# Designing a minibinder against a Halomonas DUF3617 family protein

The site on this target, a DUF3617 family protein from Halomonas, poses a problem of mixed chemistry. Its strands and loops set methionine, proline and aromatic side chains beside charged groups. A binder must cover the greasy patches while leaving polar atoms either a partner or access to water. All structures here are models, and their implications for binding are estimates that no experiment has tested.

Target sequence: MSRKTVLEVAAIMAMMGMAPVGWASGIPEQFLGFWEKQESCSKALTFGMPDTGLIIREASIMGYEQPCDLKTILASGETTLHATFSCHFPDGSEDIDYQFEKSTQGKLQYHTEGFDSDPLVRCES

Starting binder, a helical design of 79 residues: MTPEEVADKLAEKFSKEIEKILESAPISPDAFEMLFIIYSIRFFKDYEKENPGALDEEDIAKVAEMAYAKAFEEFLASQ

Co-folded model of the target and the binder:
């Protein structure tokens, strides 16, 4: 199978989903974006799916093959966010806690049970 | 198969795959789109393996766009 074929579908679908629908309460703006390790941004943006990073939207996040809907914000600060998400798997959904933190340099890290991300940058197209 | 027929197949199969998830929890429009991206990548990978060269890049774009529109319309109607 052509790598180009897979990357094309991902890029087209990502563009279809990027139109703003308006700002409402939810995940604060400083956390929104396509976050990935700097060296991986080009591939992740082209593929339309993060590797070890996250796509963070107002009421949802997407990790590698793991879309989740915001369920509850447990704690929120200027550089931190602790929230529960309903994450969707082929056999059902389960709640997963995420803790986000931003550095003064604008990088994002996230933490879940058993996983701590590397520092991530907001990828640019 | 025509791009339209492939799109109908993709939309039908995706709607069936997401049905189980919907039984366990609601899915937002954002998550629906993300799930479609994941599934469609797998679908086209399998389709290319079984039908080498049958779809070029332009065909894949058309198929994905048509399938998403159909599947999302059905999703909204079911909400």

Each trial mutates the parent sequence, meaning the best binder so far, and is judged against it.

## 1. M34->F

Binder M34, in helix 2, lies against target R57, I61, M62 and P67. Phenylalanine is predicted to improve binding and enters the parent sequence. The ring keeps those neighbors and adds target I55 and S60, while binder I27 meets target H88. A broad, rigid side chain probably covers this largely nonpolar patch more fully.

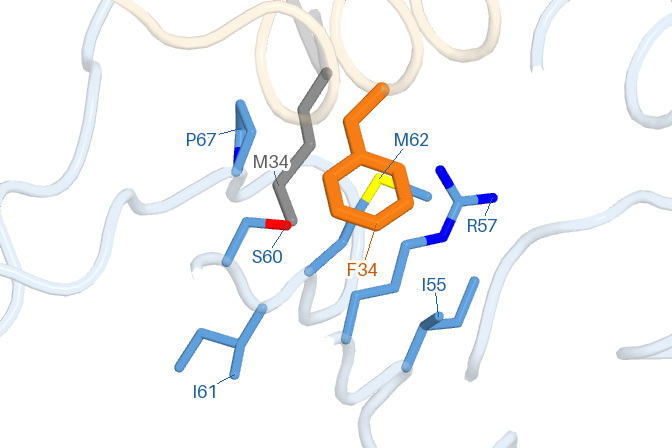
M34->F beside target I55, R57, S60, I61, M62 and P67, with the old side chain gray, the new one orange and target residues blue. Dashes in these pictures mark polar contacts in a single prediction; some don't hold up in repeat predictions, and the text doesn't count them.

## 2. A69->S

Binder A69, in helix 3, has no consistent contact with the target. Predicted binding is essentially unchanged, so alanine stays. Serine finds no partner either, and a hydrogen bond from binder D30 to target S60 disappears at no evident cost.

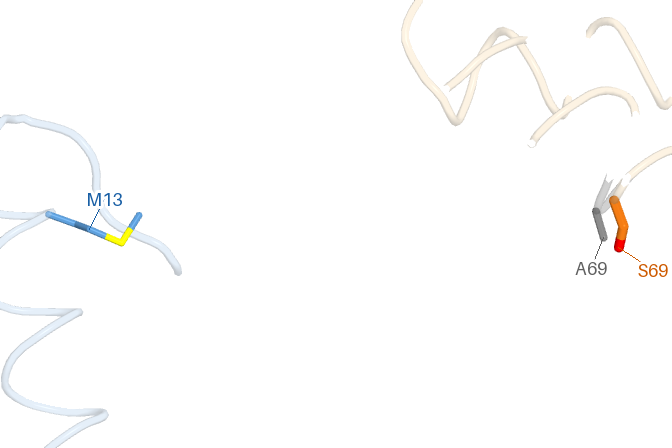
A69->S, shown with target M13.

## 3. I37->R

In the parent sequence, I37 of helix 2 only grazes target F47 and G48. Arginine is computed to be favorable and is carried forward. It rests on target G48 and hydrogen-bonds to its backbone. That bond plausibly outweighs the nearby positive charge of target R57 and the loss of the binder's D30 bond to target S60.

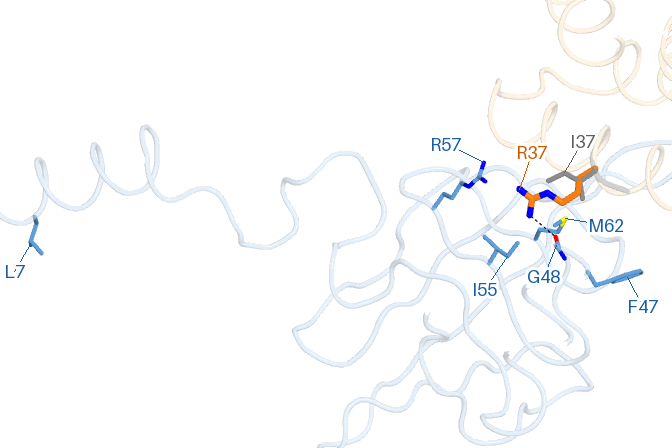
I37->R among target L7, F47, G48, I55, R57 and M62.

## 4. F34->N

Binder F34 spans target I55, R57, S60, I61, M62 and P67. Asparagine is predicted to impair binding severely and is rejected. Of that patch it retains only M62, which binder I38 stops touching. A short polar amide seems a poor substitute for a large hydrophobic surface.

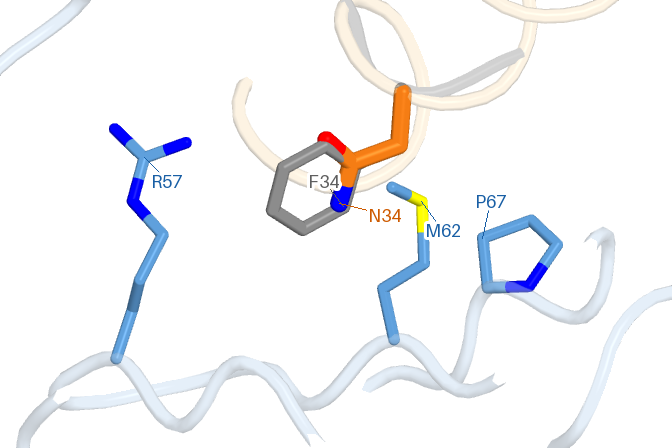
F34->N near target R57, M62 and P67, with the old binder superimposed on the new pose.

## 5. I21->V

Binder I21, in helix 1, sits against target H88, F89 and P90. Valine is computed to be roughly neutral and is not adopted. It still reaches target H88 and P90, suggesting that the F89 contact is dispensable.

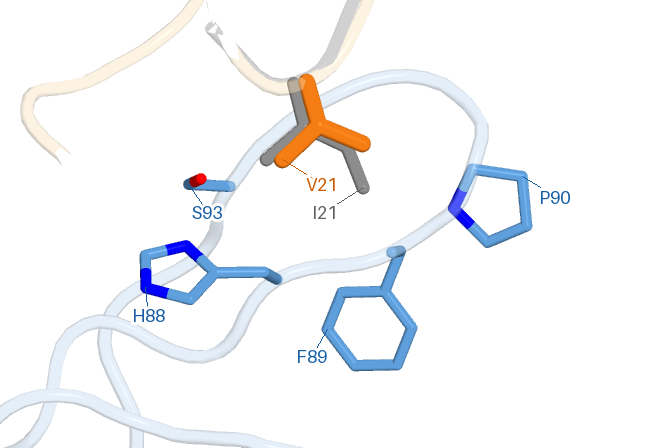
I21->V beside target H88, F89, P90 and S93.

## 6. A31->K

Binder A31, in helix 2, lightly brushes target P67, D69 and H88. The computed effect of lysine is strongly unfavorable, and alanine remains. The variant has no reliable modeled pose. Although target D69 offers an opposite charge, the gap is probably too tight for so long a side chain.

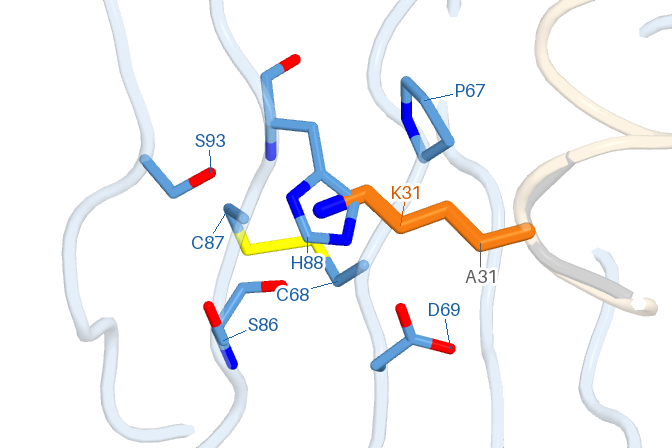
A31->K superimposed on the earlier design's pose, near target P67, D69, S86 and H88.

## 7. A25->S

Binder A25, in the loop after helix 1, skims target S86 and S93. Serine makes little difference to predicted binding and is set aside. It also grazes target H88, but its hydroxyl gains no steady hydrogen bond.

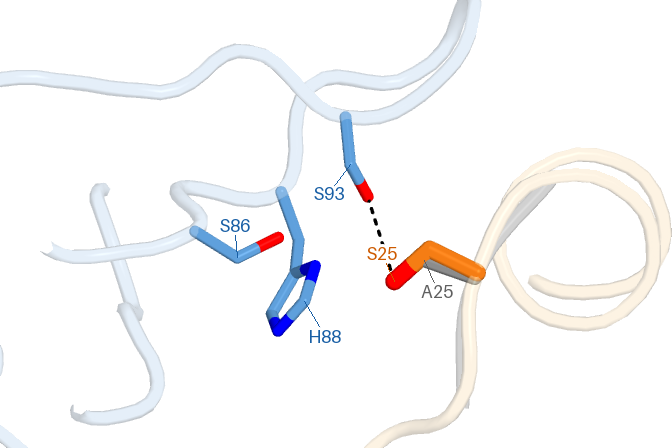
A25->S beside target S86, H88 and S93.

## 8. I41->Y

Binder I41, in helix 2, leans on target F47. With tyrosine, binding is predicted to stay about the same, and the parent sequence stands. The ring makes no lasting target contact, so the isoleucine's packing apparently contributes little.

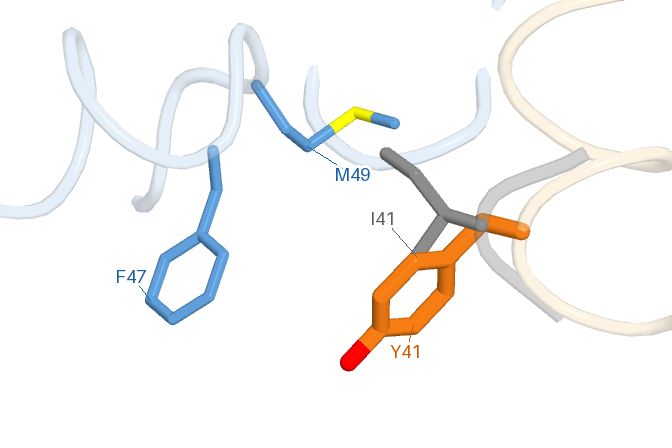
I41->Y near target F47 and M49.

## 9. I21->D

Binder I21 provides a nonpolar contact for target H88, F89 and P90. Aspartate is predicted to impair binding sharply and is discarded. It leaves target H88 and only brushes F89, P90 and G92. Binder F34 and I38 also lose target I61 and P67, respectively, although binder D30 regains its bond to target S60. A carboxylate is costly to shield from water, which may explain why it unsettles the interface when valine does not.

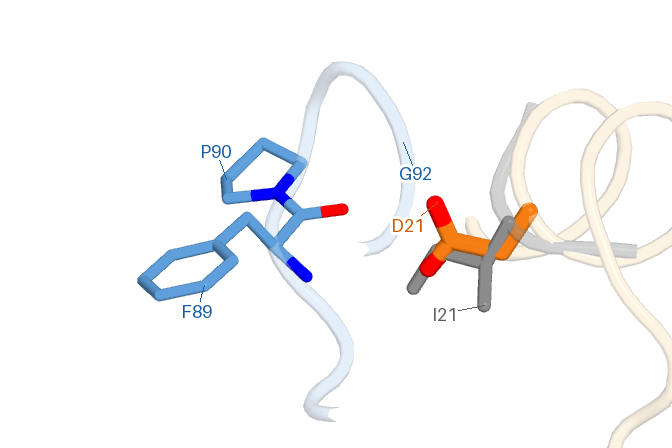
I21->D near target F89, P90 and G92, with the old binder overlaid on the new pose.

## 10. E17->Q and I41->Q

Binder E17, in helix 1, has no steady target partner, while I41 touches target F47. Together the mutations are predicted to improve binding, and both join the parent sequence. Q17 contacts target P90 and Q41 contacts target F47, each hydrogen-bonding to its partner's backbone. Binder L35 gains target H88, I27 loses it, and I21 gives up target F89 and P90. Neutral amides suit exposed backbone groups, but neither glutamine can be credited separately.

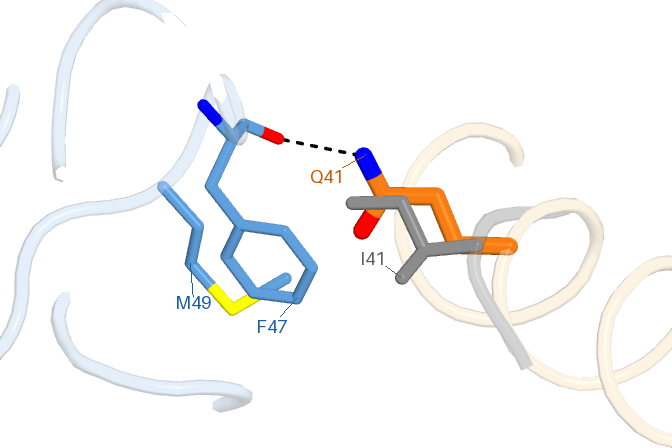
I41->Q beside target F47 and M49.

## 11. P3->V

Binder P3, at the start of helix 1, makes no regular target contact. Valine leaves computed binding much as it was and is not retained. It too lies away from the target, though binder K20 loses its contact with target D91.

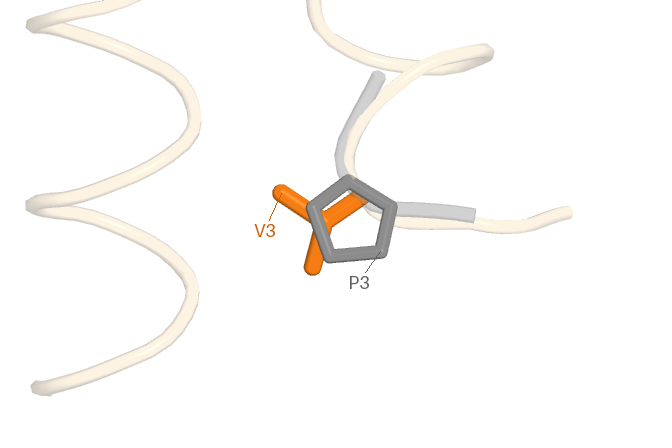
P3->V, with no target residue close enough to draw.

## 12. S28->P

Binder S28, in the loop before helix 2, hydrogen-bonds to target D69 through both backbone and side chain. Proline is computed to be highly unfavorable, so serine stays. No convincing pose emerges. Proline lacks both the backbone NH and the hydroxyl, so it probably removes this anchor and may also distort the loop.

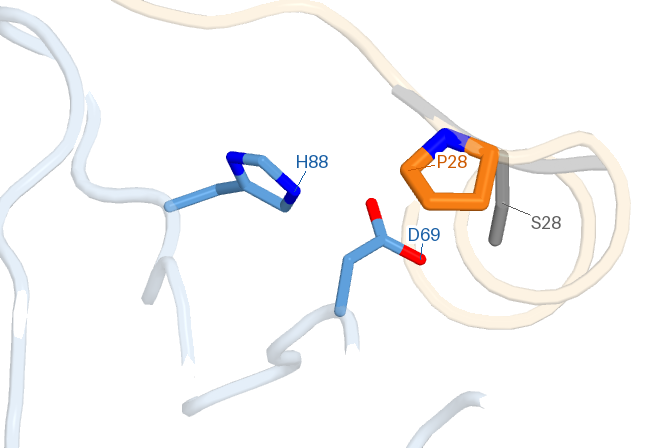
S28->P overlaid on the earlier design's pose, beside target D69 and H88.

## 13. I21->M and A77->K

Binder I21 now rests on target H88 alone, and A77, in helix 3, has no steady contact. The pair has no appreciable predicted effect and is left out. M21 reaches target H88, F89 and P90, while K77 finds no partner. These gains may be offset by losses along helix 1: Q17's packing on target P90, K20's on target D91, and S24's hydrogen bond to target S93.

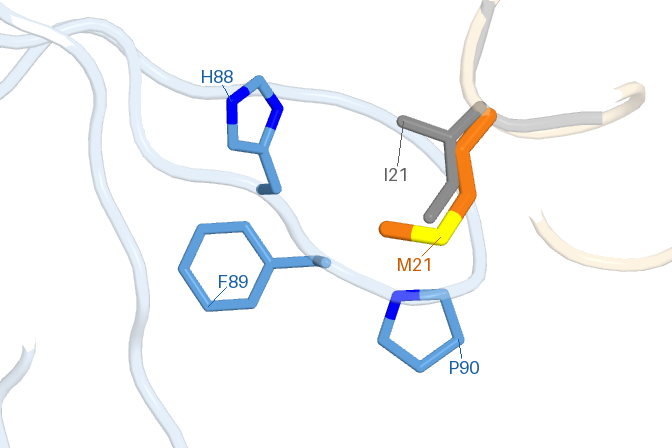
I21->M beside target H88, F89 and P90, with the old binder superimposed on the new pose.

## 14. L35->W

Binder L35, in helix 2, nestles against target P67 and H88. Tryptophan is predicted to impair binding, and leucine is kept. The ring extends to target F89 and P90, and binder I27 and D30 regain their target contacts. However, binder Q17 loses its hydrogen bond and packing with target P90, and K20 loses target D91. The extra bulk seems to displace more useful interactions than it creates.

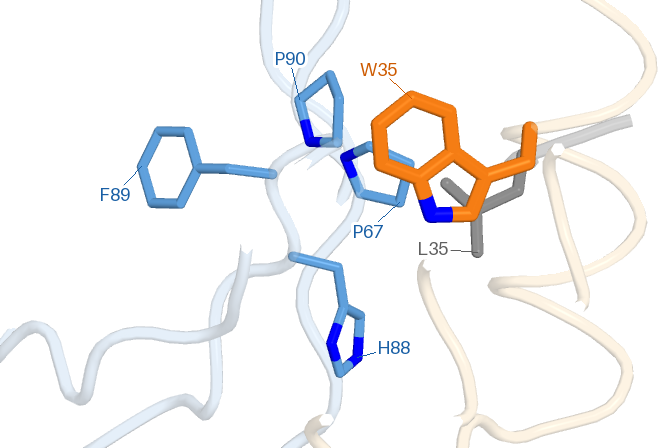
L35->W against target P67, H88, F89 and P90.

## 15. K20->V and I21->L

In helix 1, binder K20 contacts target D91 and I21 contacts target H88. This combination is computed to be unfavorable and is dropped. The pose shifts: V20 merely grazes target P90, L21 moves to target G92, and Q17 no longer packs against target P90. Losing the lysine near an acid or reshaping position 21 could each be responsible.

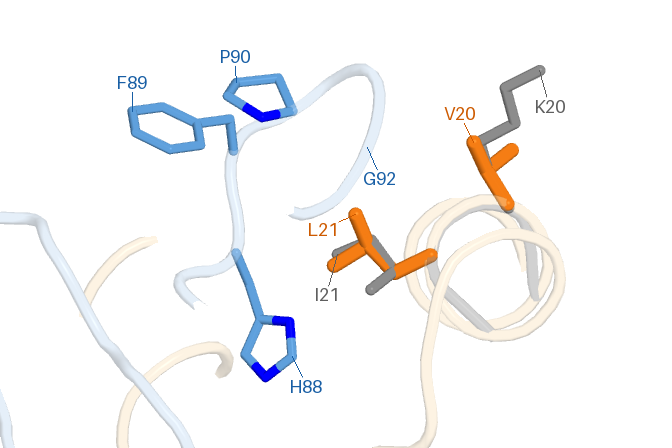
K20->V and I21->L near target H88, F89, P90 and G92, with the old binder overlaid on the new pose.

## 16. A31->S

Binder A31 is in glancing contact with target S60, P67, D69 and H88. Predicted binding holds level with serine, so the parent sequence is unchanged. S31 hydrogen-bonds to target D69, and binder D30 to target S60. Serine apparently fits where lysine does not, but the new bonds may only repay the cost of shedding water.

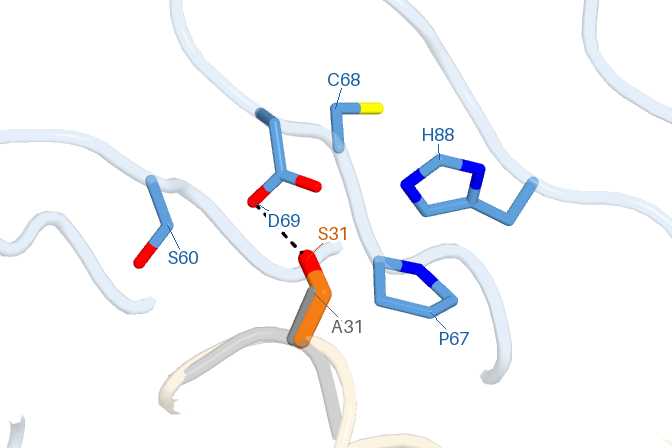
A31->S near target S60, P67, D69 and H88, with the old binder superimposed on the new pose.

## 17. I38->D

Binder I38, in helix 2, lies across target M62, E65 and P67. A large impairment of binding is predicted for aspartate, which is rejected. Modeling yields no dependable pose. The mutation likely sacrifices hydrophobic packing while placing a negative charge beside target E65.

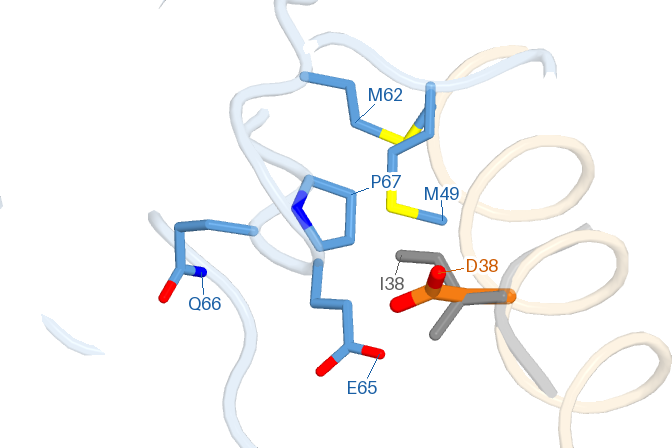
I38->D overlaid on the earlier design's pose, near target M49, M62, E65, Q66 and P67.

## 18. S24->T

Binder S24, in helix 1, touches target G92 and S93 and hydrogen-bonds to the S93 backbone. Threonine is computed to be neither favorable nor unfavorable, and serine remains. T24 loses the packing on target S93 but keeps the hydrogen bond and the G92 contact, suggesting that either hydroxyl serves.

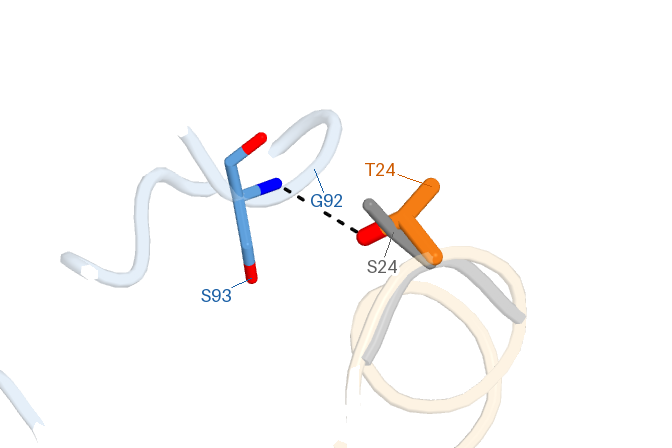
S24->T beside target G92 and S93, with the old binder overlaid on the new pose.

## What this target wants from a binder

The best design comes from trial 10 and carries E17->Q, M34->F, I37->R and I41->Q. It is predicted to bind far better than the starting binder, with a confidently modeled interface.

Final sequence: MTPEEVADKLAEKFSKQIEKILESAPISPDAFEFLFRIYSQRFFKDYEKENPGALDEEDIAKVAEMAYAKAFEEFLASQ

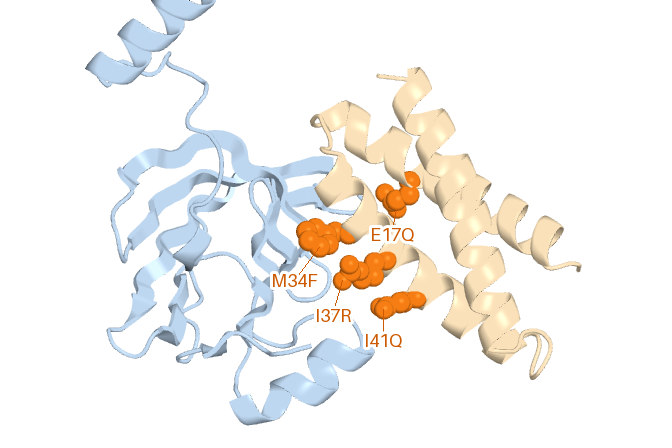
The final complex, with the target pale blue, the binder pale orange and side chains that differ from the start as orange spheres.

The predictions favor a hydrophobic center on helix 2: an aromatic F34 over target I55, I61, M62 and P67, flanked by aliphatic L35 and I38. Binder position 21, near target H88, suits isoleucine and tolerates valine. Position 31 should stay small.

Around that center, the models favor hydrogen-bond donors. Binder S28 anchors target D69, while R37 and serine or threonine at 24 reach the backbone of target G48 and S93, respectively. Q17 and Q41, favored as a pair, bond to the backbone of target P90 and F47. Binder D30 and E33 form salt bridges with target R57, and K20 lies against target D91, though none of these is tested alone.

The predictions argue against aspartate at binder positions 21 or 38, asparagine at 34, proline at 28, and side chains as large as lysine at 31 or tryptophan at 35.